Improving a nanobody against FliT, one mutant at a time

The target is FliT, a bacterial flagellar protein that acts as an export chaperone. The binder is a nanobody of 117 residues. Structures and binding verdicts alike are computed, the verdicts resting on how well each predicted interface scores, and nothing here has been measured.

Target sequence: MHRNIPIKDSESLFACYEAIASLTAEMVSAAEVGNWEVVSTLERESAAYVDALRRSEPHPQLSRADVERKRTLLVRILEDDARVRAMVYPRLDRLQKRIDTARRATNASNAYGSMARY

Starting nanobody sequence: QVQLQESGGGLVQPGGSLRLSCAASGFTFSIRFMRWYRQAPGEEREFVAFINLRVPFTNYADSVKGRFTISRDNGKNTLYLQMNSLKPEDTAVYFCVALISVDDISWGQGTQVTVSS

Predicted starting complex, target first:
Amino acid sequence: MHRNIPIKDSESLFACYEAIASLTAEMVSAAEVGNWEVVSTLERESAAYVDALRRSEPHPQLSRADVERKRTLLVRILEDDARVRAMVYPRLDRLQKRIDTARRATNASNAYGSMARY
Amino acid sequence: QVQLQESGGGLVQPGGSLRLSCAASGFTFSIRFMRWYRQAPGEEREFVAFINLRVPFTNYADSVKGRFTISRDNGKNTLYLQMNSLKPEDTAVYFCVALISVDDISWGQGTQVTVSS
Repeated sequence: MHRNIPIKDSESLFACYEAIASLTAEMVSAAEVGNWEVVSTLERESAAYVDALRRSEPHPQLSRADVERKRTLLVRILEDDARVRAMVYPRLDRLQKRIDTARRATNASNAYGSMARY
Repeated sequence: QVQLQESGGGLVQPGGSLRLSCAASGFTFSIRFMRWYRQAPGEEREFVAFINLRVPFTNYADSVKGRFTISRDNGKNTLYLQMNSLKPEDTAVYFCVALISVDDISWGQGTQVTVSS
């Protein structure tokens, strides 16, 4: 019912953008200390606001001042999102290299075994 | 389940200062974010300031940036809005707002601020 009602005025729209920006900043702080479970929890909380924004399209018309306000919040969100990803990607890359190393070792063993059969 | 009570409004001359307070009671541990809004007669509600209670994150409307400061006390049960260099266009009813979740928002009753020359 009204849980899925689209955002209909500029202040409701900005409440969502501000919540997302603030939660993304919390994610940066949590990522800096390696608290990945907190990062995951914050991402889920942020998703509720992102869903509200997506369900509210088309968004209300914004004044010139409000367009600039929105831009400022989006820049903050994108910058902090990039910082979180920069802290996550090296960890994921390290895990991927371990998986690839294990796969290469397995593949080499299998190839060697196949050749020996011949 | 969260109740908010604003105070500190009043009449002030242009260039003056006021400090608004918002006392929160009830299940205050559930509050995620706090905001100040204002509404002038015949106008739409306008965002003033935002604060996250867990990290140092604030945001301000461009019209008040540099003049207004949102803060909280050590106990985290009272929210403040320090308003400096007040202008006639700052005249409005000011509301404290607590956001618990995307669908759970509590509003205060408002406090009148009047800036007149």

The site lies on helices of the target. It mixes acidic residues (E11, E18, E26, E45) with small ones (A15, A19, A21, S22, A25), plus L23, Y49, R69 and R76. In the starting model, three binder arginines face the acids: R32 pairs with E26 and E45, R35 with E18, and R54 with E26. Binder F33, F50 and F57 cover the small residues between them, N52 hydrogen-bonds to S22 and E26, and V102 in CDR3 meets Y49. This design is the first current lead. Each mutant below starts from the lead of the moment and replaces it only if it is predicted to bind better.

Mutant 1. The mutations are F33I and R35K in CDR1 and V102L in CDR3. Relative to the current lead, the trio seems to strongly disfavor complex formation with the target, so the lead stays. F33 lies against A19, S22 and L23; R35 pairs with E18 and hydrogen-bonds to the backbone of A15; V102 touches Y49 and bonds to it through its own backbone. The mutant yields no reliable placement, so its contacts are unknown. K35 keeps the positive charge, so the old contacts alone don't explain the drop.

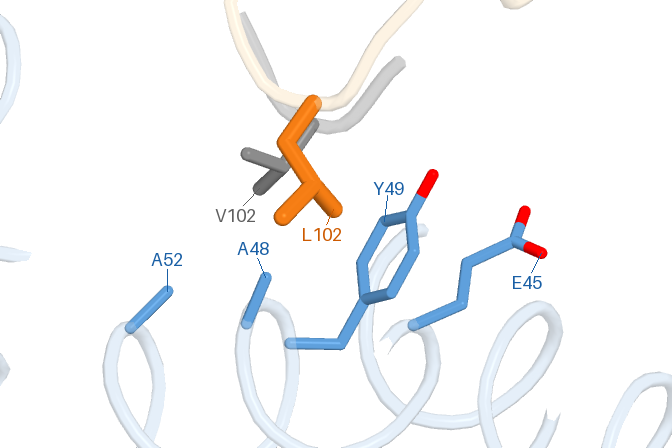
V102L near target residues E45, A48, Y49 and A52, laid onto the earlier pose, with the old side chain gray, the new one orange and the target blue. Each close-up shows one of several predicted models, with close polar atoms joined by dashes; the text goes by what most predictions agree on, which may be fewer bonds.

Mutant 2. The mutations are F33M in CDR1 and D103F in CDR3. As a result, predicted affinity toward the target is heavily lost, and the lead is unchanged. F33 covers A19, S22 and L23, while D103 has no steady contact to lose. No dependable pose emerges for M33 or F103, and the contacts don't say which mutation hurts.

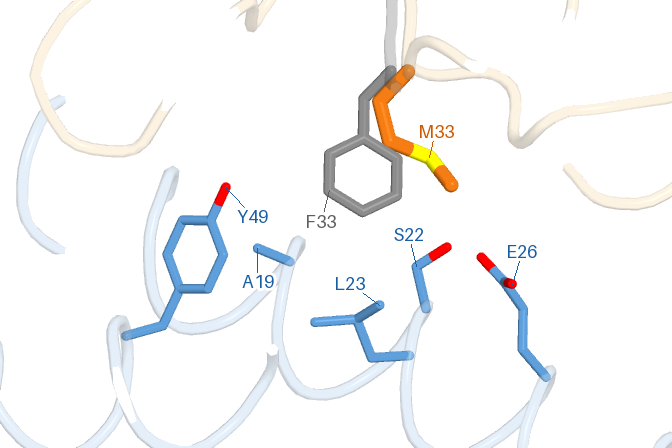
F33M near target residues A19, S22, L23, E26 and Y49, laid onto the earlier pose.

Mutant 3. The mutations are F33I and R35F, both in CDR1. Looking at the pair, the predicted binding verdict is clearly unfavorable, and the lead holds. F33 sits over A19, S22 and L23, and R35 forms a salt bridge with E18. The model can't place the new side chains with confidence. A likely factor is that F35 carries no charge to answer E18.

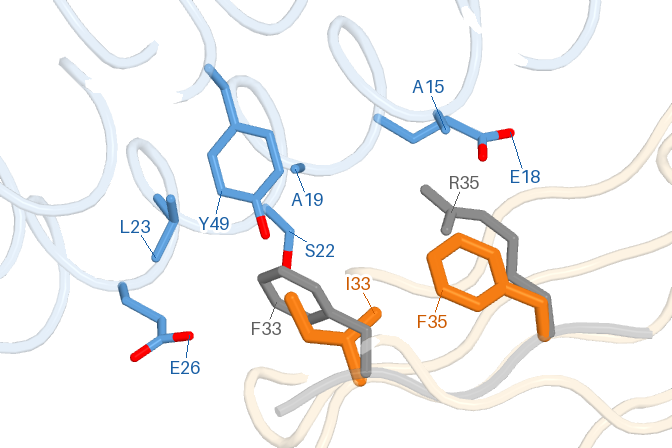
F33I and R35F near target residues A15, E18, A19, S22, L23, E26 and Y49, laid onto the earlier pose.

Mutant 4. The mutations are F57Y in CDR2 and S101G in CDR3. Of the two, the current lead and this mutant, the better predicted binder is the current lead, by a wide margin. F57 nestles against A21, S22, A25 and R76, whereas S101 only grazes Y49. The mutant's own contacts can't be read. Tyrosine keeps the ring but adds a polar hydroxyl, which may suit this spot poorly.

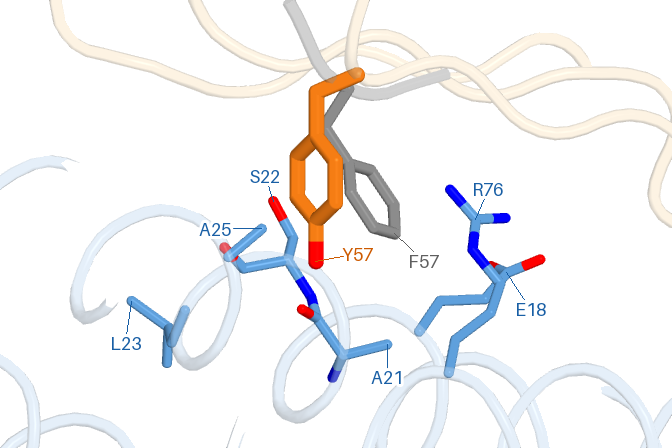
F57Y near target residues E18, A21, S22, L23, A25 and R76, laid onto the earlier pose.

Mutant 5. The mutations are R32I and F33I in CDR1 and N52A in CDR2. Relative to the current lead, they seem to strongly disfavor complex formation, and the lead remains. R32 bridges E26 and E45, F33 covers A19, S22 and L23, and N52 hydrogen-bonds to S22 and E26. No trustworthy pose replaces these. I32 and A52 are both nonpolar, so they probably leave the acids unanswered.

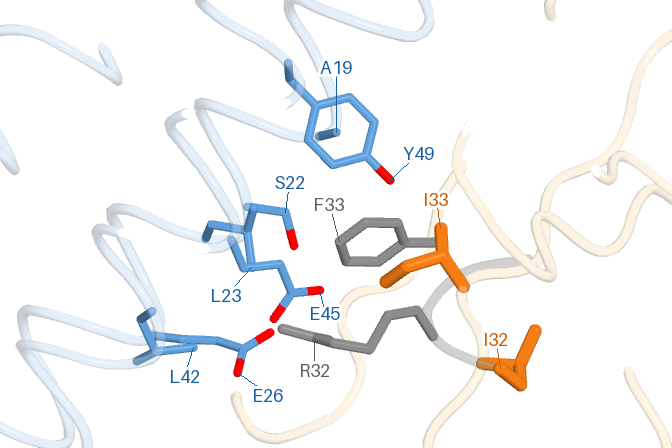
R32I and F33I near target residues A19, S22, L23, E26, L42, E45 and Y49, laid onto the earlier pose.

Mutant 6. The mutations are R35E in CDR1 and N52R in CDR2. As a result, predicted affinity is heavily lost, and nothing is carried forward. R35 pairs with E18, and N52 hydrogen-bonds to S22 and E26. The new arrangement is too uncertain to describe. E35 would put a negative charge where the lead meets a negative residue, a plausible source of repulsion.

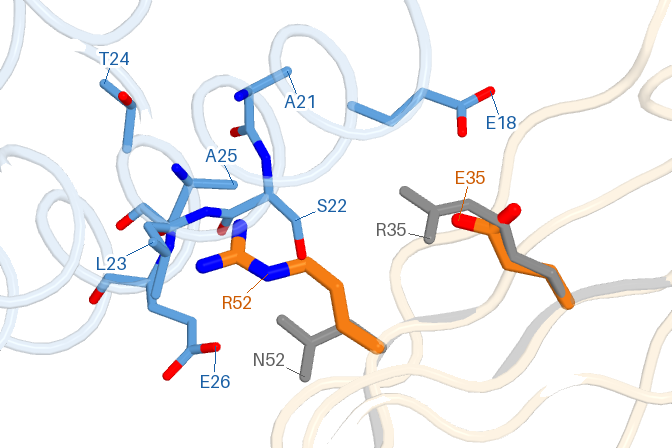
R35E and N52R near target residues E18, A21, S22, L23, T24, A25 and E26, laid onto the earlier pose.

Mutant 7. The mutations are N52R and V55R, both in CDR2. Looking at them, the predicted binding verdict is strongly unfavorable, and the lead stands. Both original residues rest against E26, and N52 also hydrogen-bonds to it and to S22. The mutant's pose is unclear. Extra positive charge beside E26 should be welcome in principle, so charge doesn't explain this; the much larger side chains may be hard to fit.

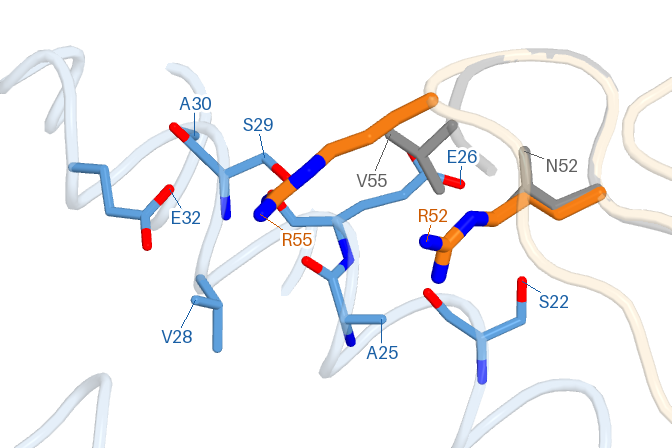
N52R and V55R near target residues S22, A25, E26, V28, S29, A30 and E32, laid onto the earlier pose.

Mutant 8. The mutations are F50M and R54G, both in CDR2. Of the two, the current lead and this mutant, the better predicted binder is the current lead, and by far. F50 lies on E18 and S22, and R54 forms a salt bridge with E26. The model settles on no firm pose. Glycine has no side chain, so G54 presumably gives up the charge pairing.

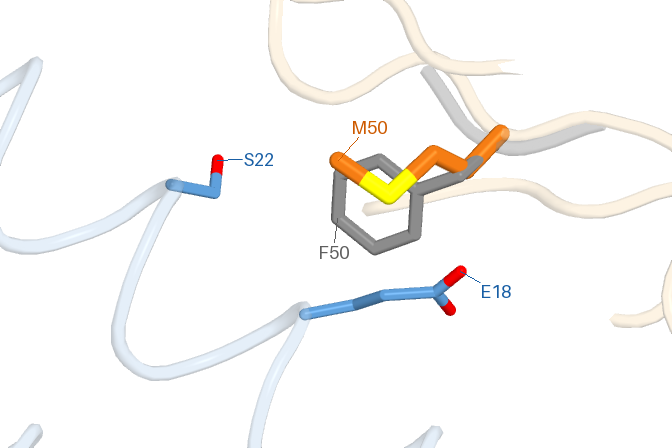
F50M near target residues E18 and S22, laid onto the earlier pose.

Mutant 9. The mutations are R35L in CDR1 and F50R in CDR2. Relative to the current lead, the pair seems to strongly disfavor complex formation, and the lead is kept. R35 pairs with E18, which F50 also touches, along with S22. How the replacements sit can't be told. L35 is uncharged and probably can't make up for the lost pairing with E18.

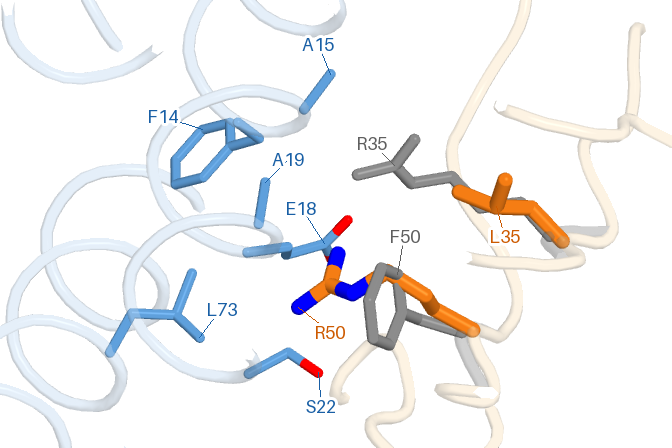
R35L and F50R near target residues F14, A15, E18, A19, S22 and L73, laid onto the earlier pose.

Mutant 10. The mutations are R35Y in CDR1 and F57A in CDR2. As a result, predicted affinity is heavily lost, and the lead doesn't change. R35 bridges to E18, and F57 fills the area around A21, S22, A25 and R76. No convincing pose follows. Alanine is far smaller than phenylalanine, so A57 likely leaves much of that area uncovered.

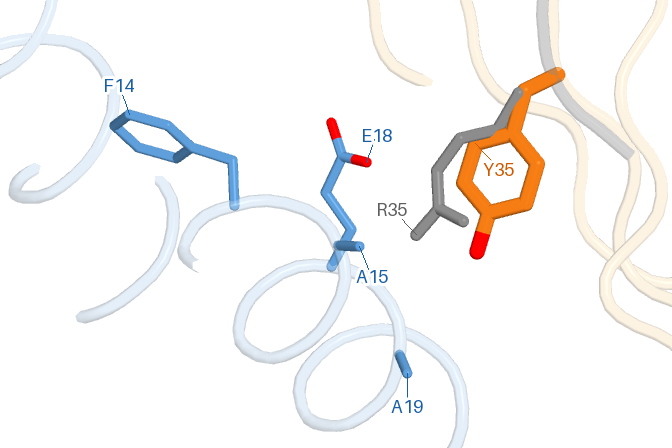
R35Y near target residues F14, A15, E18 and A19, laid onto the earlier pose.

Mutant 11. The mutations are F33M and M34A in CDR1 and D103F in CDR3. Looking at the trio, the predicted binding verdict is favorable, and all three mutations pass into a new current lead. M33 still touches A19 and L23 but no longer S22. F103 reaches N4, where D103 had no steady contact, and the unchanged V55 now also meets A25. Mutant 2 had F33M and D103F without M34A, so M34A makes the difference in this setting. Residue 34 has no steady target contact before or after, so the contacts don't show how.

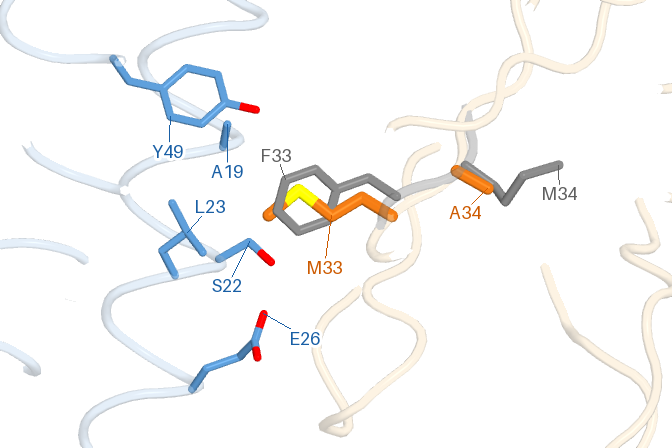
F33M and M34A near target residues A19, S22, L23, E26 and Y49.

Mutant 12. The mutations are M33F in CDR1, which restores the original residue, and R54I in CDR2. Of the two, the current lead and this mutant, the better predicted binder is the current lead, by a large margin. M33 touches A19 and L23, and R54 lies along E26. The mutant has no reliable pose. I54 loses the positive charge near E26, which may contribute, though the two mutations can't be separated.

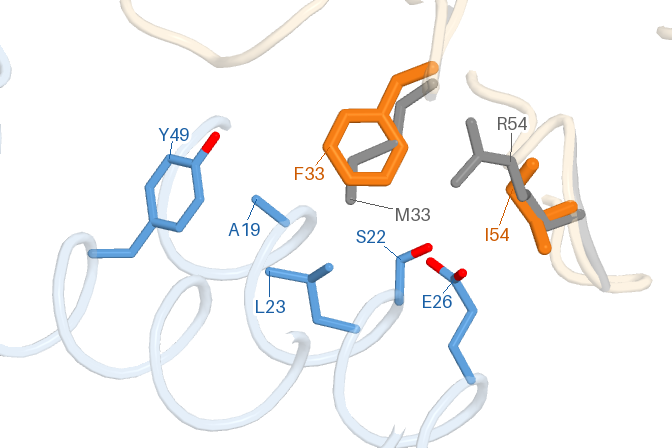
M33F and R54I near target residues A19, S22, L23, E26 and Y49.

Mutant 13. The mutations are F57M in CDR2 and S106I in CDR3. Relative to the current lead, they seem to strongly disfavor complex formation, and the lead stays. F57 covers A21, S22, A25 and R76, while S106 has no steady contact. The new pose is not trustworthy. Methionine is hydrophobic but lacks the aromatic ring, which may matter here.

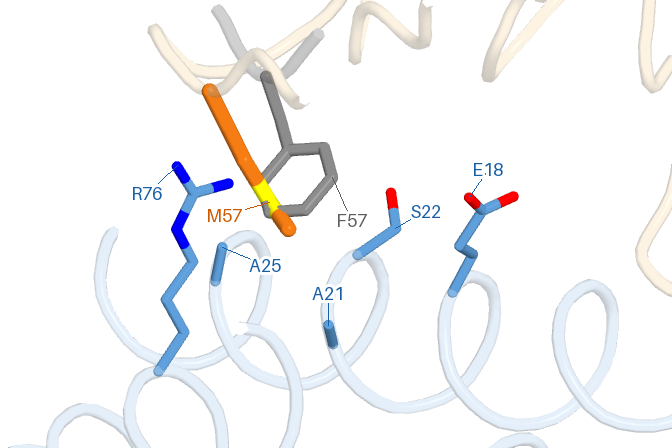
F57M near target residues E18, A21, S22, A25 and R76.

Mutant 14. The mutations are F29S in CDR1 and I105P in CDR3. As a result, predicted affinity toward the target is gained, and both mutations join the current lead. Neither position has a steady target contact, before or after. The changes appear elsewhere: F103 now meets Y49, while M33 lets go of L23. The contacts don't reveal which mutation helps.

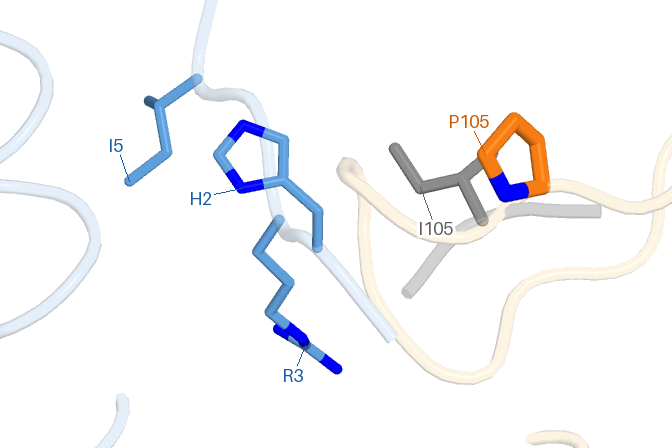
I105P near target residues H2, R3 and I5.

Mutant 15. The mutations are R32S and R35V in CDR1 and D104E in CDR3. Looking at the trio, the predicted binding verdict is strongly unfavorable, and the lead holds. R32 bridges E26 and E45, R35 pairs with E18, and D104 has no steady contact. No clear pose results. S32 and V35 remove two positive charges that face acids, a likely part of the loss.

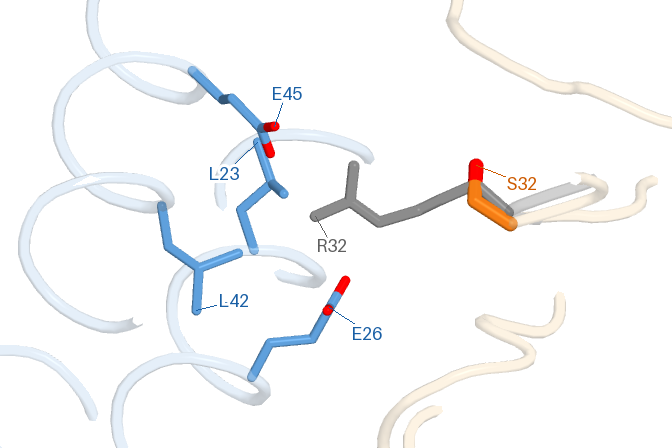
R32S near target residues L23, E26, L42 and E45, laid onto the earlier pose.

Mutant 16. The mutations are F50G and F57Y, both in CDR2. Of the two, the current lead and this mutant, the better predicted binder is the current lead, by a wide margin. F50 lies on E18 and S22, and F57 on A21, S22, A25 and R76. The mutant can't be placed with confidence. G50 has no side chain to cover E18 and S22, which probably costs contact.

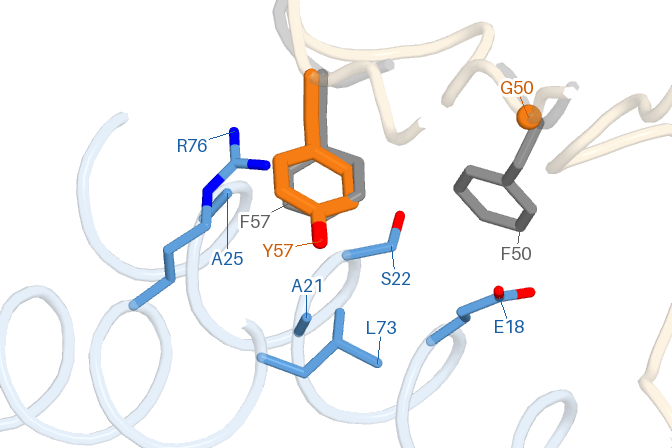
F50G and F57Y near target residues E18, A21, S22, A25, L73 and R76.

The best design is therefore the lead from mutant 14, which carries F29S, F33M, M34A, D103F and I105P. It is predicted to bind far better than the start, with moderate confidence in the modelled interface.

Final nanobody sequence: QVQLQESGGGLVQPGGSLRLSCAASGFTSSIRMARWYRQAPGEEREFVAFINLRVPFTNYADSVKGRFTISRDNGKNTLYLQMNSLKPEDTAVYFCVALISVFDPSWGQGTQVTVSS

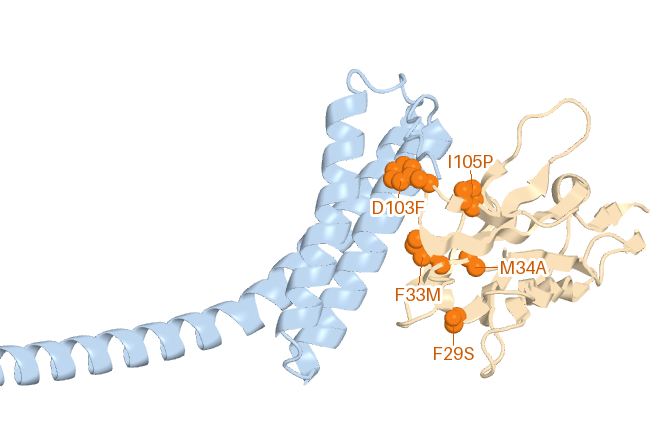
The whole final complex, with the target pale blue, the binder pale orange, and the side chains that differ from the start as orange spheres.

What does this target want from a binder? The predictions favor positive charge facing its acids: R32 toward E26 and E45, and R35 toward E18. Every replacement tried at these positions fails, even R35K, though always alongside other mutations. R54, beside E26, follows the same pattern with glycine and isoleucine.

Between the charges, the predictions favor phenylalanine at 50 and 57, over the small residues and the edges of E18 and R76. Tyrosine, methionine and alanine all fail at 57, as do methionine, arginine and glycine at 50, again never alone. At 52, the compact, polar asparagine is favored over alanine or arginine.

Position 33 depends on its surroundings. Methionine is accepted with A34 and F103, but fails with F103 alone; isoleucine fails in every combination tried. In the final model, F103 lies against I5, C16 and Y49, so an aromatic side chain there looks useful once A34 is present. Residues 29, 34 and 105 show that positions without steady contacts can still matter.

The changes to avoid are those that strip charge from the arginines, put an acid at 35, or shrink the phenylalanines at 50 and 57. Because most mutations were tried together, these remain predicted tendencies, not proven rules.